Minibinder mutations against a RelE/ParE family toxin

The target is a type II toxin-antitoxin system RelE/ParE family toxin from Thalassobaculum sp.

Target sequence: MNGRAYKVVENTEVLSDYVAIAGHITRWTGDLALADRTVDAIRDFIKSLGTLPHREVPRDDLHPALRLIPFGKRTVIAYEIDEDGGVVTVLRVFYGGQDYEAVVR

Starting binder: GLSEEEYEEVVSQLKALIPLLYELLKKKDKNDPEVIFALKLIRSIIRENDFDIDEFYDLVKEELAYLIEENGDEDFDSDEFIKIVRDFLNQ

Predicted starting complex, target first:
């Protein structure tokens, strides 16, 4: 069994998260190309959730249906899975040690 | 071409980025990393989806008109905003 077809949808807040992450990386490192590659890698990983969305332990203790998945050393992606509708909704992307548990509660 | 669902998703993304860019440019200039990256996202979305550029500028005009009215920001330079976007997209 393969080809599980979850549609991946990003809340529009994620676009603001991408812009903030890129700004942070560019200010910290002076390297716009690194910021570009970092955000591109995050976006590619988010697309992969459409085929393998159940890779992490659920955090229903924080919020119903909530999933948190680390990506690399500095990124955490918050998303939900609608099993009946076959949709993964990405809620936020956190970078650089943000207190995501306080934000998602 | 885009399906109707894909088209609506692209429009939704562009409609979210236009107000973000508006707020950034009220406080920052075109050389700020956040402004540049917001422009890069807009360009990426347009190019990856072969989105009609005339339709995109129609969205920009609609969103700016709404934002200016909503914020009482009658002195906002819509022509400069559009010029910044057009100059970037032509790179």
């Amino acid at each position: 069994m393969n080809g599980r077809a979850y549609k991946v949808v990003e809340n529009t807040e994620v676009l603001s998260d991408y812009v903030a992450i890129a700004g942070h990386i560019t200010r910290w490192t002076g390297d716009l190309a690194l910021a570009d590659r970092t955000v591109d890698a995050i976006r590619d990983f988010i697309k992969s959730l459409g085929t393998l969305p159940h890779r992490e332990v659920p955090r229903d203790d924080l919020h119903p249906a909530l999933r948190l998945i680390p990506f690399g050393k500095r990124t955490v992606i918050a998303y939900e899975i609608d099993e009946d509708g076959g949709v993964v909704t990405v809620l936020r992307v956190f970078y650089g040690g943000q207190d995501y548990e306080a934000v998602v509660r | 071409g885009l399906s109707e669902e894909e088209y609506e998703e692209v429009v939704s993304q562009l409609k979210a980025l236009i107000p973000l860019l508006y707020e950034l440019l009220k406080k920052k200039d075109k050389n700020d990393p956040e402004v540049i990256f917001a422009l890069k996202l807009i360009r990426s979305i347009i190019r990856e989806n072969d989105f009609d550029i005339d339709e995109f500028y129609d969205l920009v005009k609609e969103e700016l008109a709404y934002l200016i009215e909503e914020n009482g920001d009658e002195d906002f330079d819509s022509d400069e905003f559009i010029k910044i976007v057009r100059d970037f997209l032509n790179q």

All structures and binding effects described here, however believable, are computed rather than measured.

Q: Round 1 puts L41I/S44R into helix 2 of the starting binder. What happens?

A: Predicted affinity is about the same, so the starting design remains the incumbent, the best so far. Like leucine, I41 only grazes target L15, Y18 and V19. R44 brings a positive charge close to target R43, with no evident net cost.

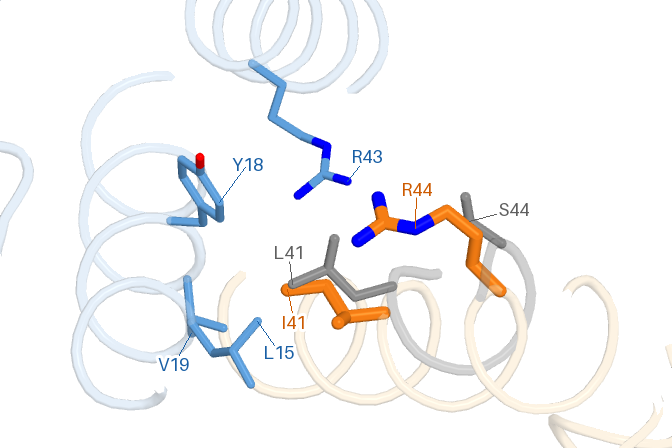
L41I/S44R near target L15, Y18, V19 and R43, with old side chains gray, new ones orange and target residues blue. Dashes in these pictures mark polar contacts in a single prediction; only those that persist from model to model count as bonds in the text.

Q: In round 2, how does A16D/E34Q, spanning helices 1 and 2, fare?

A: Predicted binding is far weaker. D16 still rests against target T12 and adds a hydrogen bond to it. Q34 keeps its contact with target V19, but binder positions 34 and 32 both lose salt bridges to target R27. Partly burying a charge at 16 may be costly, though neither mutation is tested alone.

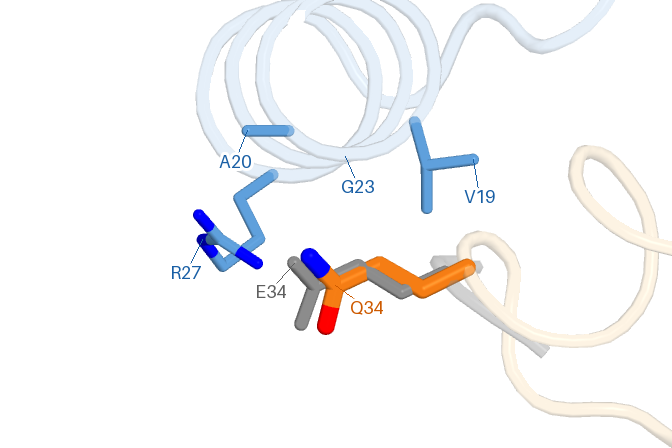
E34Q beside target V19, A20, G23 and R27.

Q: What follows when round 3 replaces two binder leucines with L20F/L41M?

A: Predicted affinity falls sharply. F20 in helix 1 reaches target S16 as well as V19, and M41 settles against target L15 and Y18, which leucine only brushed. These added contacts do not explain the loss.

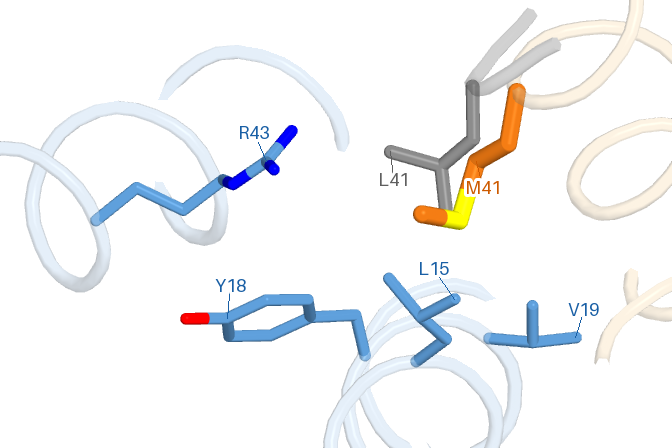
L41M with target L15, Y18, V19 and R43.

Q: Round 4 tries E34D/K40F in helix 2. What is the effect?

A: The pair is predicted to be tolerated, without displacing the incumbent. The shorter D34 still touches target V19 and pairs with target R27. F40 lies against target D36 but cannot form lysine's salt bridge, suggesting that this bridge is dispensable here.

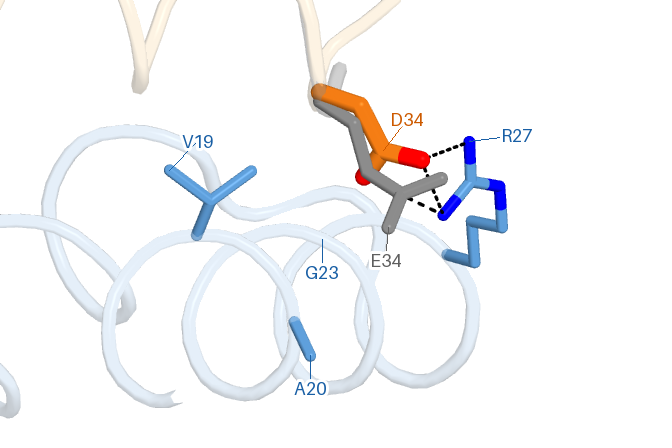
E34D among target V19, A20, G23 and R27.

Q: What does E9L/Q13M, in helix 1, do in round 5?

A: Predicted binding is weaker. L9 gives up the glutamate's salt bridge to target K7 and finds no steady partner, while M13 touches target L15 as glutamine did. A charge pair lost with nothing to replace it is one plausible cause.

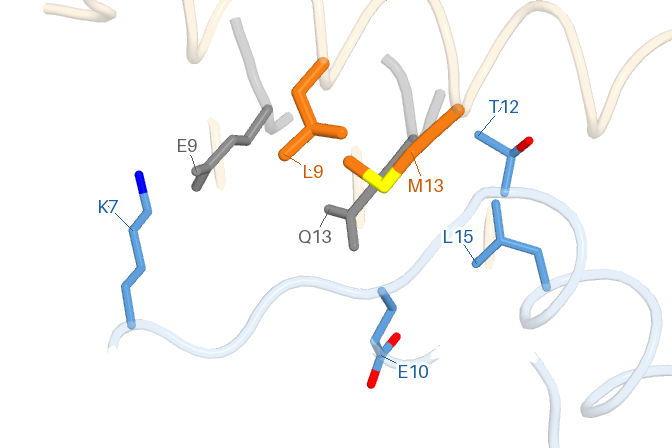
E9L/Q13M facing target K7, E10, T12 and L15.

Q: Round 6 brings E34K/F37M to helix 2. How does it compare?

A: Predicted affinity rises, and this design becomes the incumbent. K34 lies against target V19 and G23. M37 keeps the ring's contacts with target V19, A22 and V39 but releases Y18 and D36, and binder L41 now meets target R43. Target R27 loses its salt bridges to binder positions 34 and 32, along with the nearby like charge of binder K28. Flexible chains may fit this helical face better, but the credit belongs to the pair.

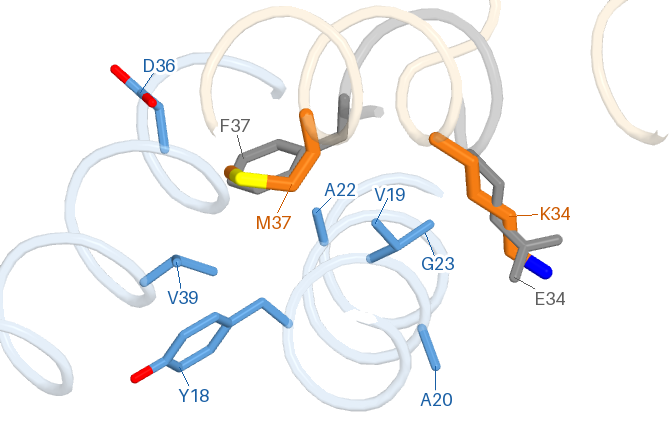
E34K/F37M with target Y18, V19, A22, G23, D36 and V39.

Q: On that background, what comes of A38M/I45V in round 7?

A: Predicted binding is much weaker. M38 in helix 2 presses on target V19, which alanine scarcely reached, and position 45 has no steady contact either way. Binder L20 loses target V19, and binder E48 loses a salt bridge to target R43. The methionine may crowd an already occupied patch.

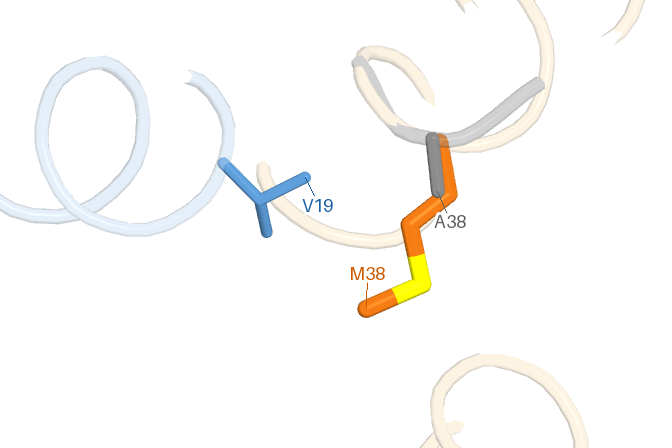
A38M next to target V19.

Q: Round 8 tests E9S/L17Y in helix 1. What is the result?

A: Predicted affinity is far lower. S9 loses the salt bridge to target K7, while Y17 takes over leucine's contact with target L15. A bulky ring with a polar tip may suit that hydrophobic spot poorly, although the lost charge pair could also contribute.

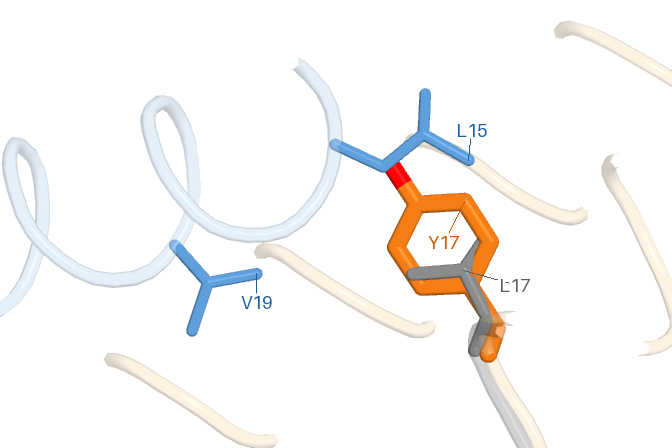
L17Y beside target L15 and V19.

Q: How does the binder respond to E9K/I36R in round 9?

A: Predicted binding is essentially unchanged, and the incumbent stays. K9 trades the salt bridge with target K7 for contact with target V9, while binder E6 picks up K7, which may compensate. Position 36 in helix 2 only skims target L32 as either residue.

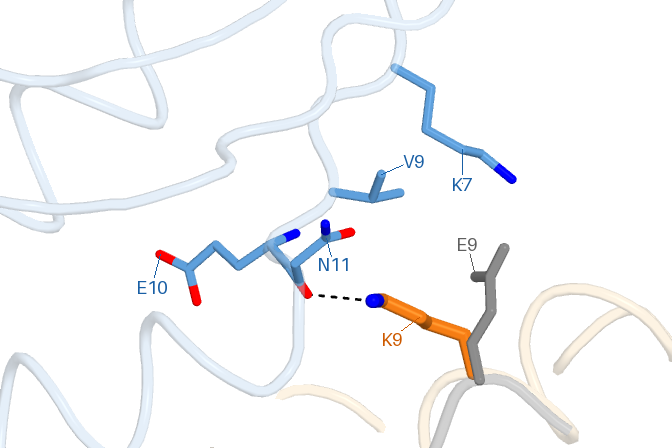
E9K near target K7, V9, E10 and N11.

Q: Round 10 makes M37L/K40R in helix 2. What is predicted?

A: The pair is predicted to be severely damaging. In the incumbent, M37 touches target V19, A22 and V39, and K40 pairs with target D36. The variant cannot be placed reliably on the target, so its contacts are unknown. Branched leucine might fit less well than methionine, but the arginine cannot be excluded as a cause.

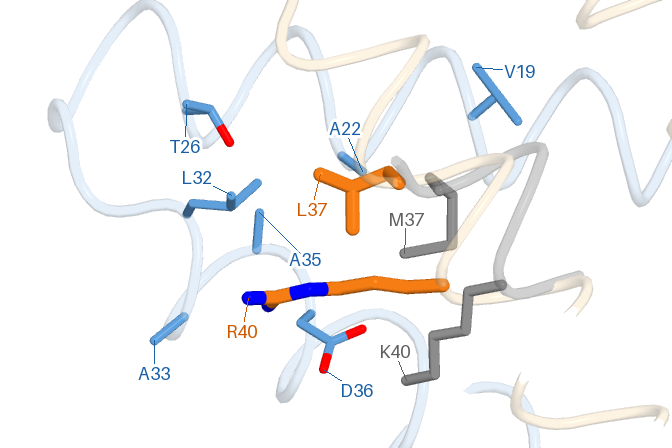
The M37L/K40R sites with target V19, A22, T26, L32 and D36.

Q: What about L41Y/I45M, in the same helix, in round 11?

A: Predicted affinity falls steeply. Y41 touches target Y18 and V19 instead of Y18 and R43, and M45 finds no steady partner. Target R43 also loses its hydrogen bond from binder S44 and its salt bridge with binder E48, while binder M37 leaves target V39. The larger ring may unsettle this whole cluster.

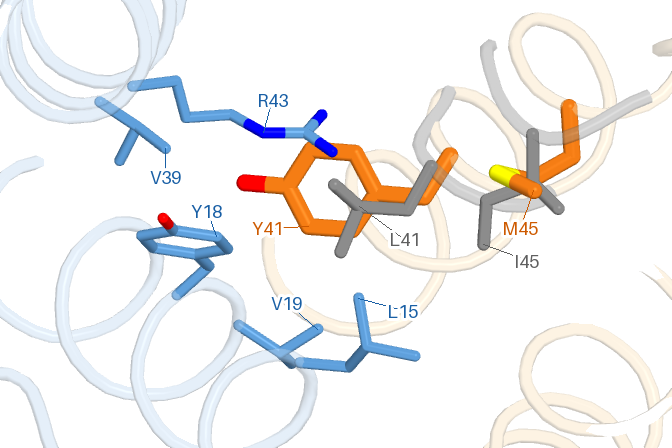
L41Y/I45M with target L15, Y18, V19, V39 and R43.

Q: Round 12 combines E6K/L41V across the two helices. How does it do?

A: Predicted binding is far weaker. K6, like the glutamate, has no steady contact. V41 only brushes target L15 and Y18, and binder E48 loses target R43, although binder E9 gains target V9. Valine may be too short to fill leucine's place.

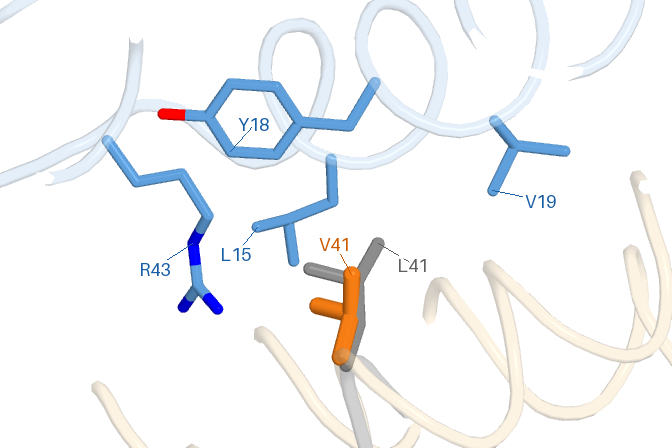
L41V facing target L15, Y18, V19 and R43.

Q: Where does E6D/P33A leave the design in round 13?

A: The pair is predicted to be advantageous and is carried forward in a new incumbent. D6 forms a salt bridge to target K7 that E6 lacked, and binder E9 adds contact with target V9. A33 rests on target T26 as proline did. The extra charge pair, a less constrained backbone in helix 2, or both could account for the gain.

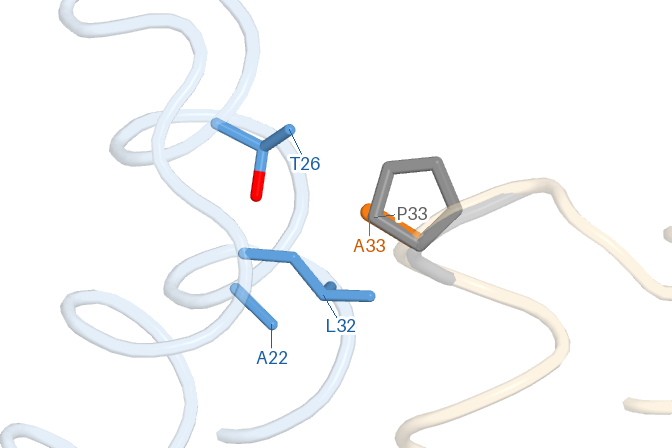
P33A near target A22, T26 and L32.

Q: Round 14 applies L17K/L41G, in helices 1 and 2. What follows?

A: Predicted affinity is much lower. The leucines covered target L15, Y18 and R43, and no trustworthy bound arrangement emerges without them. Lysine brings charge to a hydrophobic patch, while glycine removes a side chain and tends to loosen helices, so either could be responsible.

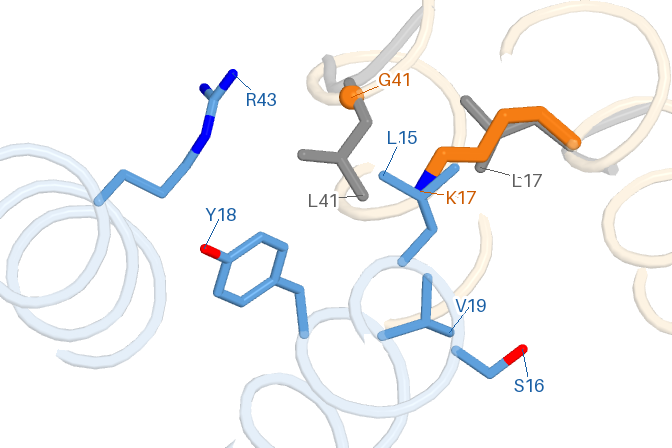
L17K/L41G laid onto the incumbent's pose, with target L15, S16, Y18, V19 and R43.

Q: What is the outcome of E9K/L41N in round 15?

A: Predicted binding is weaker. K9 leaves target K7 and V9 and merely grazes E10, N11 and T12. N41 gives up target Y18, touches L15, and hydrogen bonds to R43 and the L15 backbone. Binder Q13, M37 and I45 gain contacts with target E10, Y18 and L15 respectively, but binder E48 loses its bridge to target R43. The new interactions apparently do not repay the lost salt bridges and leucine packing.

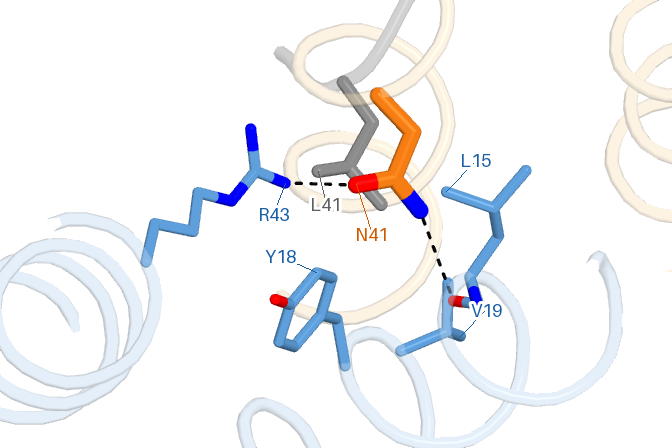
L41N among target L15, Y18, V19 and R43.

Q: Round 16 introduces S12K/D58K, in helices 1 and 3. What changes?

A: Predicted affinity holds about level, so the incumbent is kept. K12 makes fuller contact with target T12 than serine did, while binder E9 loses target K7 and V9, and these effects may cancel. Position 58 has no steady target contact before or after.

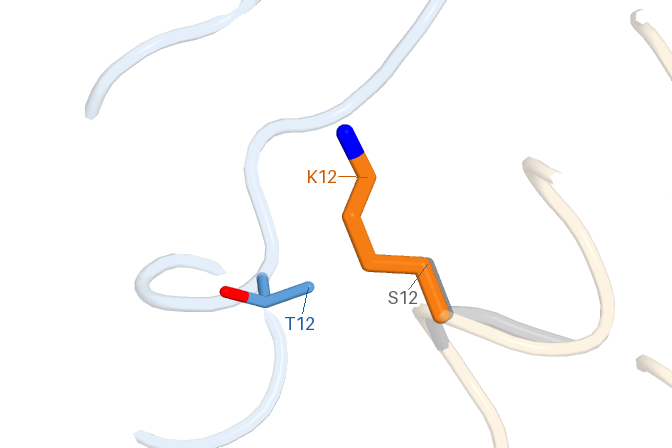
S12K beside target T12.

The best design overall carries E6D/P33A/E34K/F37M, from rounds 6 and 13. Its predicted binding is stronger than the starting binder's, and its interface is modelled with confidence.

Final binder: GLSEEDYEEVVSQLKALIPLLYELLKKKDKNDAKVIMALKLIRSIIRENDFDIDEFYDLVKEELAYLIEENGDEDFDSDEFIKIVRDFLNQ

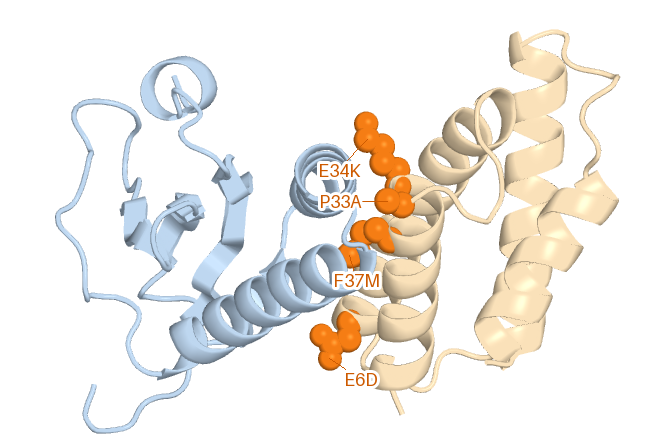
The final complex, with the target pale blue, the binder pale orange and the E6D/P33A/E34K/F37M side chains as orange spheres.

Against this target, the predictions favor two binder helices that lay moderately sized hydrophobic side chains over target L15, Y18, V19, A22 and V39. Binder L17, L20, M37 and L41 form this core, with Q13 and the long chain of K34 alongside and small alanines at 16 and 33 against target T12 and T26. Position 41 appears to prefer leucine: isoleucine is tolerated in the starting design, whereas variants carrying methionine, tyrosine, valine, glycine or asparagine all have lower predicted affinity.

Around the core, the predictions favor complementary polar groups: acidic D6 and E9 toward target K7, S44 toward target R43, and acidic E48 toward target R43 and K47. Binder K40 pairs with target D36 and D40, though it seems replaceable in the starting design, and salt bridges to target R27 appear unnecessary.

The predictions disfavor added bulk at binder positions 17, 20 and 38, charge at 16 or 17, and changes that leave target K7 or R43 without an acidic partner. Because every mutation comes paired with another, these preferences for single positions remain inferences.